Scientist: The target is the AbiEi antitoxin C-terminal domain-containing protein from the TACK group.

Target sequence: MHLHEIREALESSGRLVFDVKQISVLLGVPRSHAKVYAARLVSKNWAWRPRRGIIALTEDEFVLATQLVEPSYISMHSALYLHGILDQVPAFIECVTTRQSLNLREIGICYRRISPVIFFGYSRLDRQKSYVHVAAPEKAVLDMVYFGYQPPNDVELDLNMLRRMADRFSLLDSPRARRVARWVRKLAD

Starting minibinder: MFNKYEFEKLLKDKSKSKEELIKIGEKQFKEAIKLYKETTKEFEEAIKKAEKLKPGDHNKKGELKLRFRAIERMFAPIEKQLKNIKKFFKKLLS

This is the structural model for those sequences.
């Protein structure tokens, strides 16, 4: 398989970040061949390795964020920035995941673990001929409250959506989830 | 660190004296300067890594590109904070 055919096949998937297994499946080759193809892409500077066992065809940190660690979505201040609600990108791209919390300080991406019960309220957003997963503004704010951040004062939010989302947090028996419920009740006043 | 709107609300707070407001602004300035120094140290460390970058080390090159962008993101809010503090003192002393 020629190197340009390998790149085109990977790009046609809509992903720009791959482990060896994903390359193997996409190209229909054994893992041993997938490893060789990944090494060739990197040696020709068509890809790079953000982590061991992973290659990226992009240097866009937002695309990296939700494809590098899965499942994950961008939330909190970073999500509000991507929605155009905040005009300044935060120092770290803030993600949540159901996997182990992880801080990739050198590339400015961090992941906070949350319960699968509250792993919701995000959608796919097209970016750089690929995708990211981003929380809706309402869920980004609820995630902020959950983690103890002060939400922005001037964000227009759909109160009905906030209440429906907050009901799902109430399924958790935790102080953080109760804080979310209290915060939403105060808005109704 | 206070955002623009928190500074504006503080200027309207009649329960605080001018001396208290100056002290709050000074604290915000000291915090911004501390973060600036820490971020400058991060930048110097990244420059040292870039000086050691070997030709053809595409993985380290990619990591460094994202690192410099992350450091740029760290500087941006500090610069904005210093601008907000300047405006705060200008209004407080007018």
């Amino acid at each position: 398989m020629h190197l340009h055919e390998i790149r085109e096949a990977l790009e046609s998937s809509g992903r720009l970040v791959f482990d060896v297994k994903q390359i193997s499946v996409l190209l229909g080759v054994p893992r041993s061949h997938a490893k060789v193809y990944a090494a060739r892409l990197v040696s020709k500077n068509w890809a790079w390795r953000p982590r061991r066992g992973i290659i990226a065809l992009t240097e866009d940190e937002f695309v990296l964020a939700t494809q590098l660690v899965e499942p994950s979505y961008i939330s909190m201040h970073s999500a509000l920035y991507l929605h155009g609600i905040l005009d300044q990108v935060p120092a770290f791209i803030e993600c949540v995941t159901t996997r182990q919390s992880l801080n990739l300080r050198e590339i400015g991406i961090c992941y906070r673990r949350i319960s699968p019960v509250i792993f919701f309220g995000y959608s796919r957003l097209d970016r750089q001929k690929s995708y990211v997963h981003v929380a809706a503004p309402e869920k980004a704010v609820l995630d902020m409250v959950y983690f103890g951040y002060q939400p922005p004062n001037d964000v227009e939010l759909d109160l009905n959506m906030l209440r429906r989302m907050a009901d799902r947090f109430s399924l958790l028996d935790s102080p953080r989830a109760r804080r979310v419920a209290r915060w939403v009740r105060k808005l109704a006043d | 660190m206070f955002n623009k709107y928190e500074f504006e609300k503080l200027l309207k707070d009649k329960s605080k004296s001018k001396e208290e407001l100056i002290k709050i602004g000074e604290k915000q300035f000291k915090e911004a300067i501390k973060l600036y120094k820490e971020t400058t140290k991060e930048f110097e460390e990244a420059i040292k890594k870039a000086e050691k970058l070997k030709p053809g080390d595409h993985n380290k090159k990619g990591e460094l590109k994202l690192r410099f962008r992350a450091i740029e993101r760290m500087f941006a809010p500090i610069e904005k904070q210093l601008k907000n503090i300047k405006k705060f003192f200008k209004k407080l002393l007018s």

Colleague: Every structure and outcome here is a computational prediction, with no experimental measurement behind it.

Scientist: What do the binder mutations E63A, K65Y and R73K do together?

Colleague: They are predicted to be harmful. Neither this variant nor the start can be placed reliably on the target, so contacts cannot explain why. The start remains the incumbent, the best design so far and the basis for the next step.

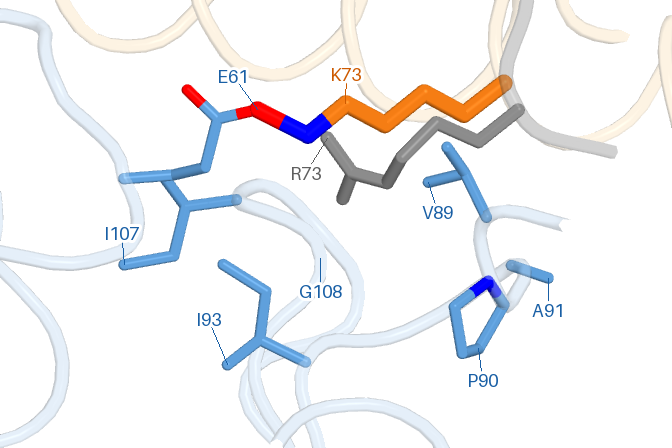
R73K near target E61, V89, P90 and A91, with the old side chain gray, the new one orange and target residues blue. These views use one predicted model apiece and draw its polar contacts as dashes; the description keeps to bonds found in a majority of the models.

Scientist: And R69Q alone?

Colleague: It scores below the start. It removes a positive charge from the binder's third helix, but again there is no dependable binding geometry to interpret.

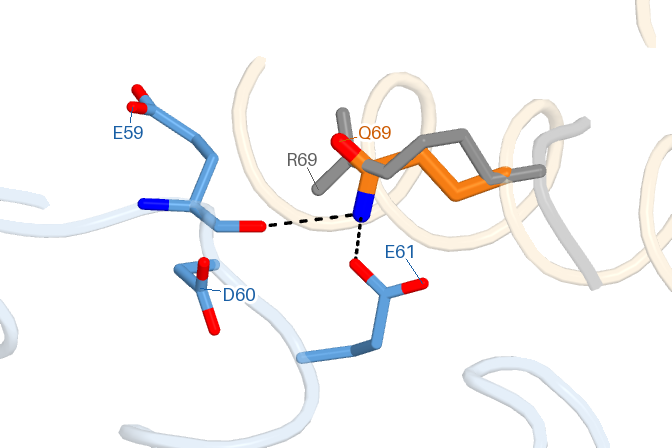
R69Q near target E59, D60 and E61.

Scientist: What about G62I, in the same helix?

Colleague: The modelled interaction gets much stronger, and this becomes the incumbent. The binder now takes a defined position, with I62 against target W48 and E59. Isoleucine probably supplies nonpolar packing that glycine cannot, and replacing a flexible glycine may also steady the helix.

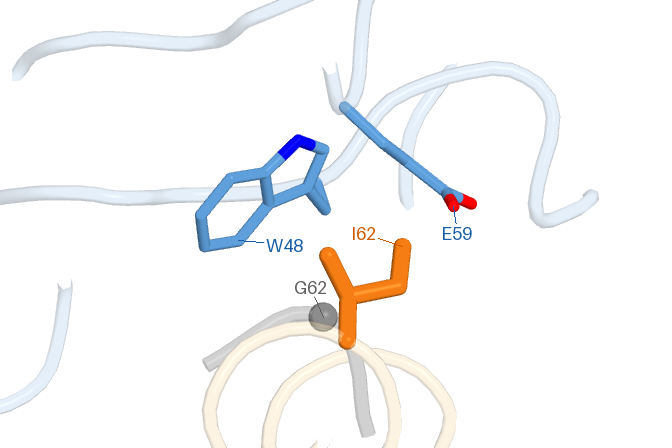
G62I beside target W48 and E59.

Scientist: With I62 in place, how do H58Y, L66F and R69Y fare?

Colleague: They score far below the incumbent, and the placement becomes uncertain. Previously, binder H58 touches target N45, L66 rests against target W48 and I107, and R69 bonds to the target's E59 backbone and E61 side chain. Crowding or the lost charge could be responsible, but this step cannot separate them.

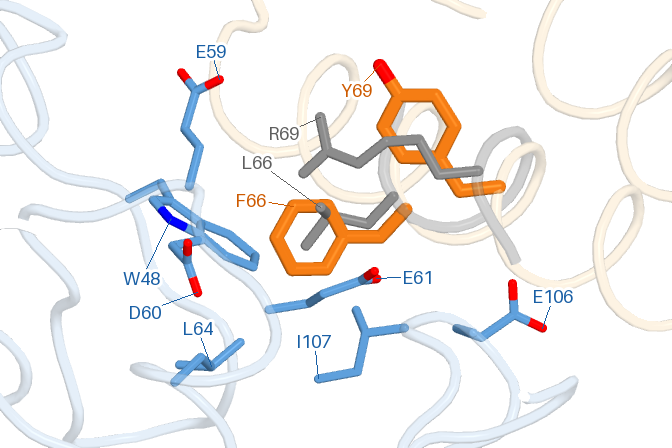
L66F and R69Y near target W48, E59, E61 and I107.

Scientist: What does E63Q do?

Colleague: It is predicted to be harmless, with no gain, so it is not kept. This third-helix residue trades contact with target E106 for packing against W48 and a hydrogen bond to the R49 backbone. Binder N59 loses its W48 contact and R67 loses a backbone hydrogen bond, so the changes may cancel.

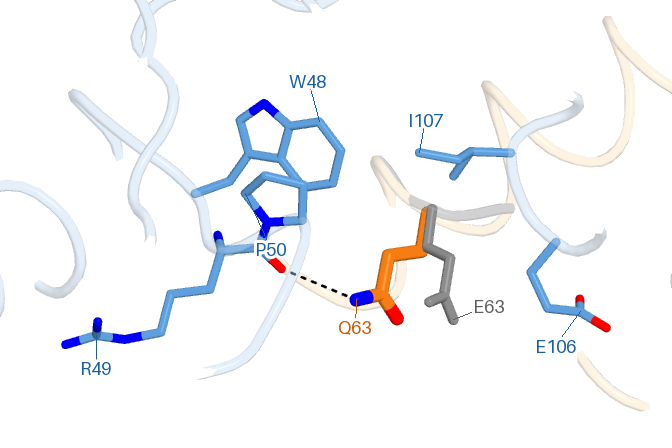
E63Q among target W48, R49 and E106.

Scientist: And A76T, further along that helix?

Colleague: It scores level with the incumbent, which stays. Alanine hydrogen-bonds to target Q88 through its backbone, while threonine only grazes Q88.

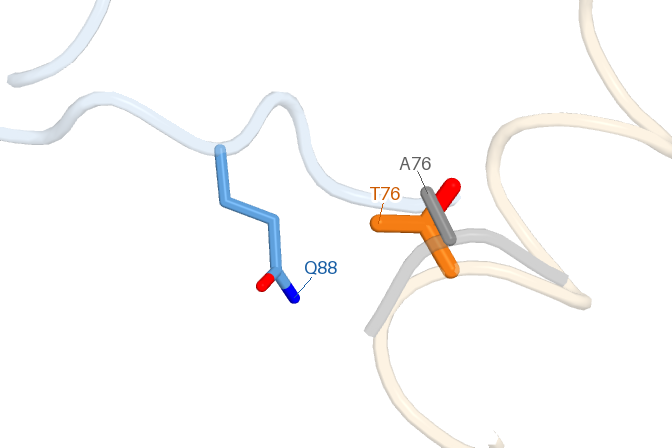
A76T beside target Q88.

Scientist: What happens with R67H?

Colleague: The design is far less likely to bind, by the model, and has no reliable placement. Binder R67 lies against target R105 and E106, hydrogen-bonds to both backbones and forms a salt bridge with E106. Histidine is shorter and mostly neutral, so it probably cannot maintain that pairing.

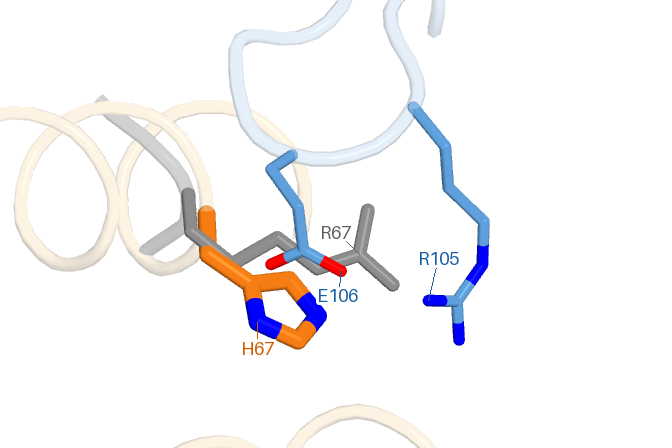
R67H laid onto the earlier design's pose, with target R105 and E106.

Scientist: Back at position 76, what about A76E?

Colleague: Predicted binding is essentially unchanged, and alanine stays. Glutamate leans against target Q88 in place of the backbone hydrogen bond. Together with threonine, this suggests that the side chain here matters little.

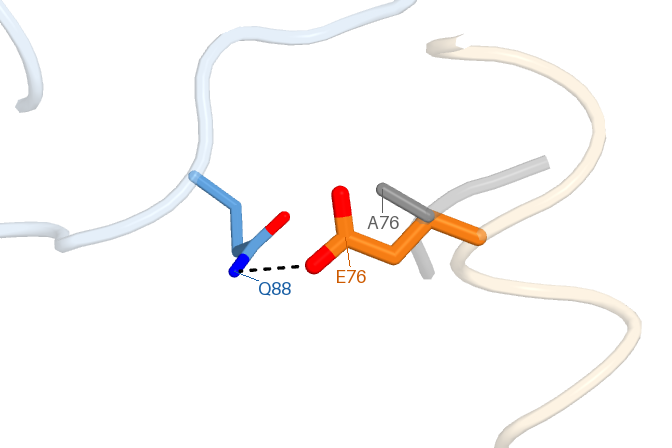
A76E beside target Q88.

Scientist: How do E42D, K65L and R69K do together?

Colleague: They are predicted to impair binding. In the binder's second helix, D42 preserves a salt bridge to target R105. In the third, L65 gives up a salt bridge to target E59, while K69 still pairs with target E61 but loses the E59 backbone bond. A looser hold on this acidic patch is a plausible cause, though no mutation is isolated.

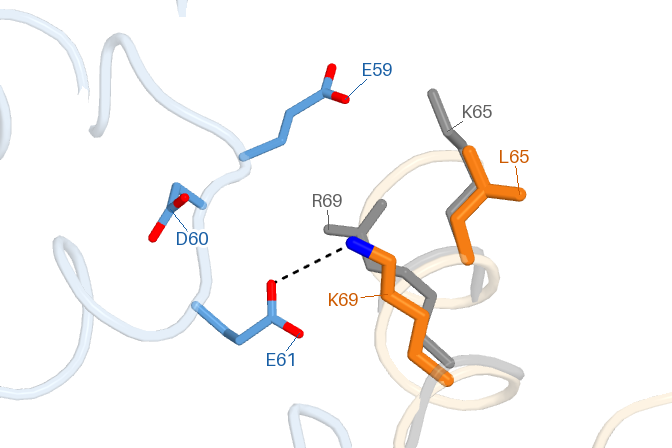
R69K and K65L near target E59, D60 and E61.

Scientist: What does A70L change?

Colleague: The modelled interaction stays about as strong, so the incumbent stands. Alanine only skims target A91 and G108, whereas leucine packs against both and F92. Meanwhile, binder E42 loses its salt bridge and R67 a backbone hydrogen bond, which may offset the added packing.

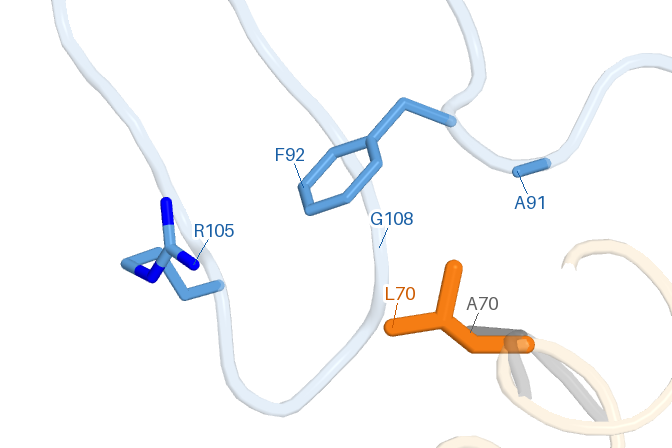
A70L among target A91, F92, R105 and G108.

Scientist: And E42D with R67K and R73L?

Colleague: That set is predicted to be very harmful, leaving no trustworthy placement. In the incumbent, R73 forms a salt bridge with target E61, lies along V89, P90 and A91, and hydrogen-bonds to that loop's backbone. Leucine cannot make those polar contacts, so it is a suspect, although the binder's partners for target R105 and E106 also change.

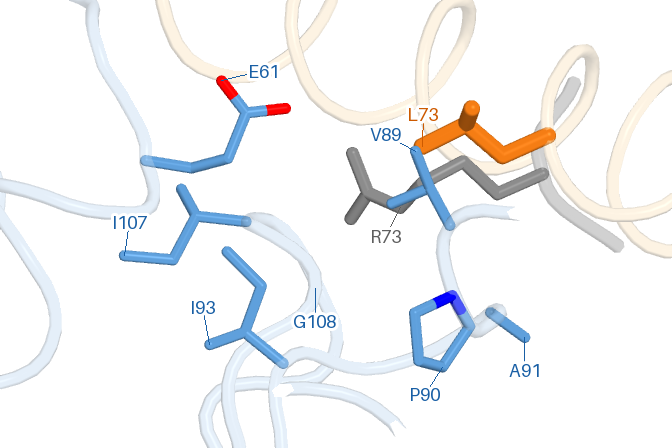
R73L laid onto the earlier design's pose, with target E61, V89, P90 and A91.

Scientist: What about E45K, N59Y and K80A?

Colleague: The modelled interaction gets much weaker, and its geometry becomes unclear. Beforehand, binder E45 pairs with target R105, N59 fits against target W48 and R49 with a hydrogen bond to the R49 backbone, and K80 just brushes target Q88. Charge reversal near R105 or a bulky ring near W48 could each contribute.

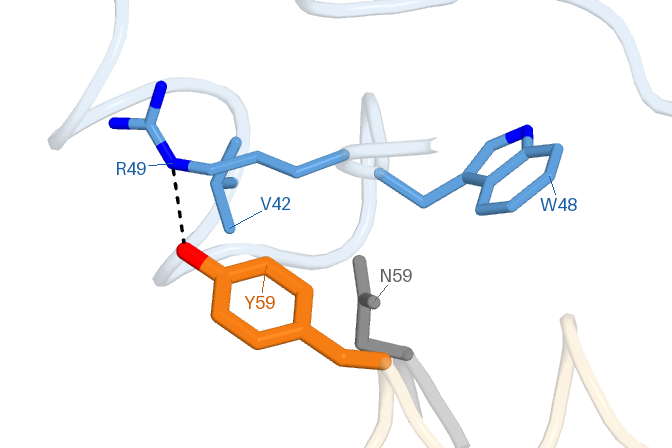
N59Y near target V42, W48 and R49.

Scientist: How does I62Y compare?

Colleague: It scores below the incumbent. Tyrosine retains contact with target W48 and E59, reaches E61, L64 and I107, and bonds to the I107 backbone. However, the binder shifts, and its E42 and K49 lose their salt bridges to target R105 and E106. The ring seems to gain local contacts at the expense of the overall fit.

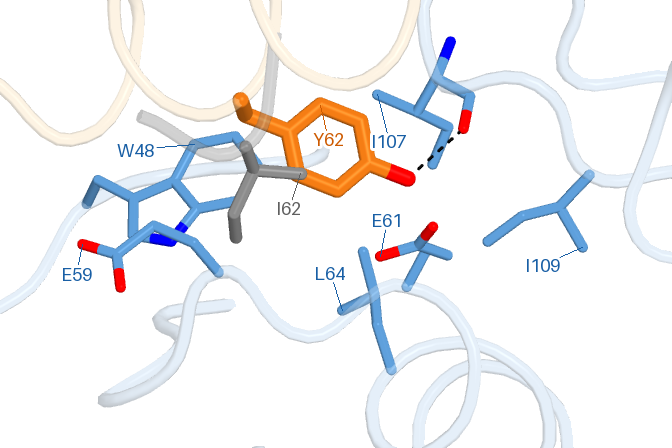
I62Y with the old binder laid onto the new pose, near target W48, E59, E61, L64 and I107.

Scientist: What does R67Q do?

Colleague: It is predicted to impair binding severely, with no settled placement. Glutamine can hydrogen-bond but cannot form arginine's salt bridge with target E106. Like histidine, it points to a need for positive charge here.

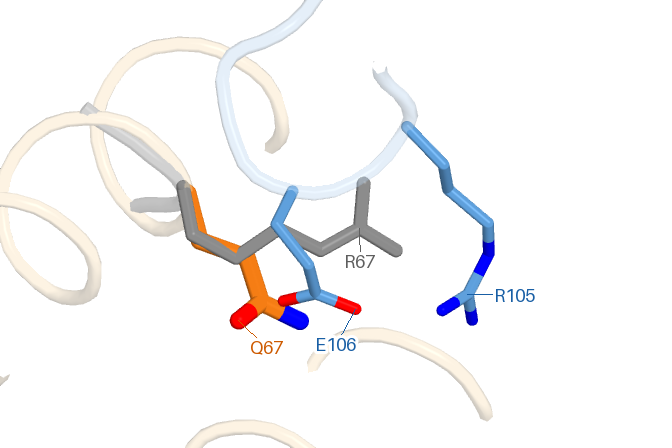
R67Q laid onto the earlier design's pose, with target R105 and E106.

Scientist: And E63L?

Colleague: It is predicted to be helpful and joins I62 in the incumbent. The residue's contact moves from target E106 to W48. Glutamine also reaches W48 without a benefit, so leucine's nonpolar surface probably suits the tryptophan better.

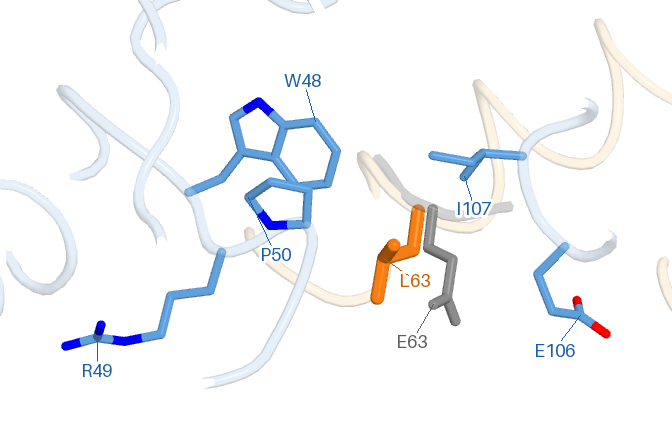
E63L among target W48, R49 and E106.

Scientist: From there, what do H58N, R67K and R69H do?

Colleague: They make the design less likely to bind, by the model. Binder N58 still touches target N45, and K67 keeps the salt bridge to target E106 but loses the R105 backbone bond. Binder H69 has only a hydrogen bond to target E61, replacing a salt bridge and the E59 backbone bond. That lost charge may matter, but it is not tested alone here.

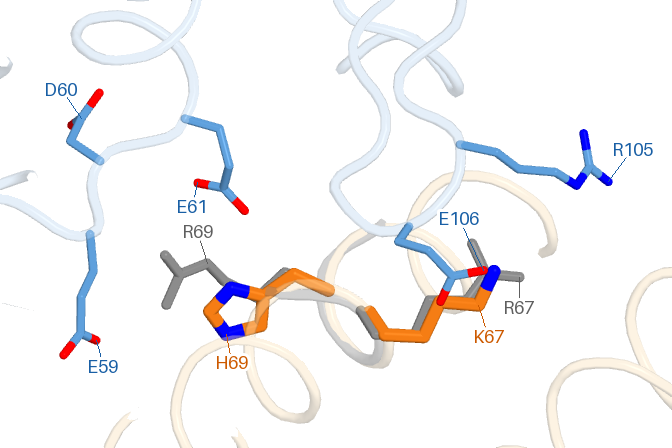
R67K and R69H near target E59, E61, R105 and E106.

Scientist: What about E42D by itself?

Colleague: It is predicted to be harmless, but is not carried forward. The shorter acid still reaches target R105. Binder K49 loses its salt bridge to target E106, while the binder's N-terminal end gains contacts with target Q150 and P152. This suggests the earlier sets containing E42D suffer from their other mutations.

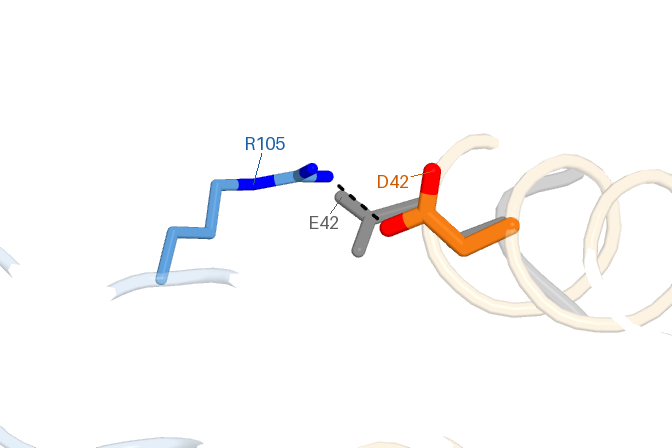
E42D beside target R105.

Scientist: How do R67K, P77Y and K80N fare?

Colleague: They score far above the incumbent, and all three are kept. Binder K67 retains the salt bridge to target E106 and no longer sits close to the positive R105. Binder P77 hardly reaches target Q88, whereas Y77 packs against target A91, and removing proline may regularize the helix. Binder N80 keeps a hydrogen bond to Q88 and adds packing. Binder N3 and Y5 also gain contacts around target Q150. No single mutation can take the credit.

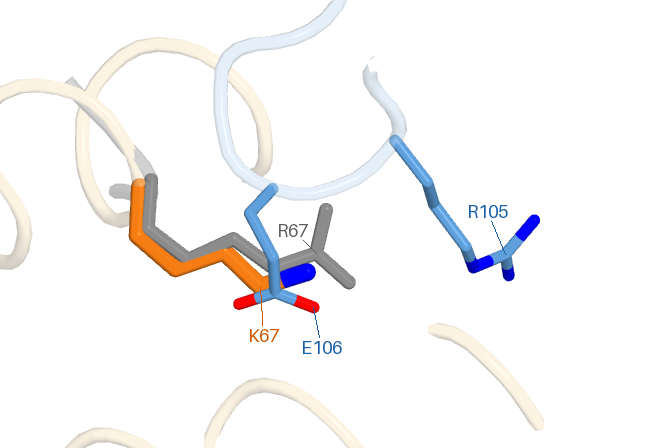
R67K beside target R105 and E106.

Scientist: Which design ranks highest overall?

Colleague: The one carrying G62I, E63L, R67K, P77Y and K80N. It scores far above the start and has a confidently predicted interface.

Its sequence: MFNKYEFEKLLKDKSKSKEELIKIGEKQFKEAIKLYKETTKEFEEAIKKAEKLKPGDHNKKILLKLKFRAIERMFAYIENQLKNIKKFFKKLLS

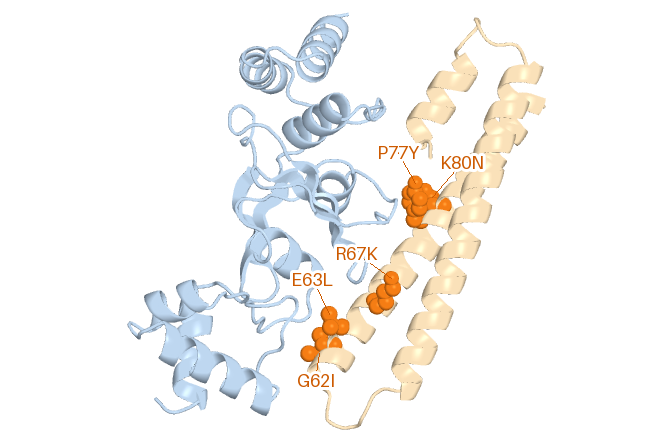
The final complex, with the target pale blue, the binder pale orange and side chains that differ from the start as orange spheres.

Scientist: So what does this target want from a binder?

Colleague: The predictions favor an interface carried by the third helix, with medium-sized nonpolar side chains around target W48. Binder I62 and L63 each have support from a single mutation, and L66 packs alongside them. They also favor arginine or lysine at binder position 67, facing target E106. Binder K65, R69 and R73 complement target E59 and E61, though that evidence comes mostly from combined mutations.

Binder Y77 and N80, favored as a set with K67, join M74 along the target loop from Q88 to F92. The binder's N-terminal end, especially Y5, covers target Q150 to D154, but no mutation tests it.

The predictions argue against glycine or tyrosine at binder position 62, a neutral residue at 67, and replacing R69. Added bulk at 70 or 76 brings no predicted benefit, so extra contacts need weighing against those they displace.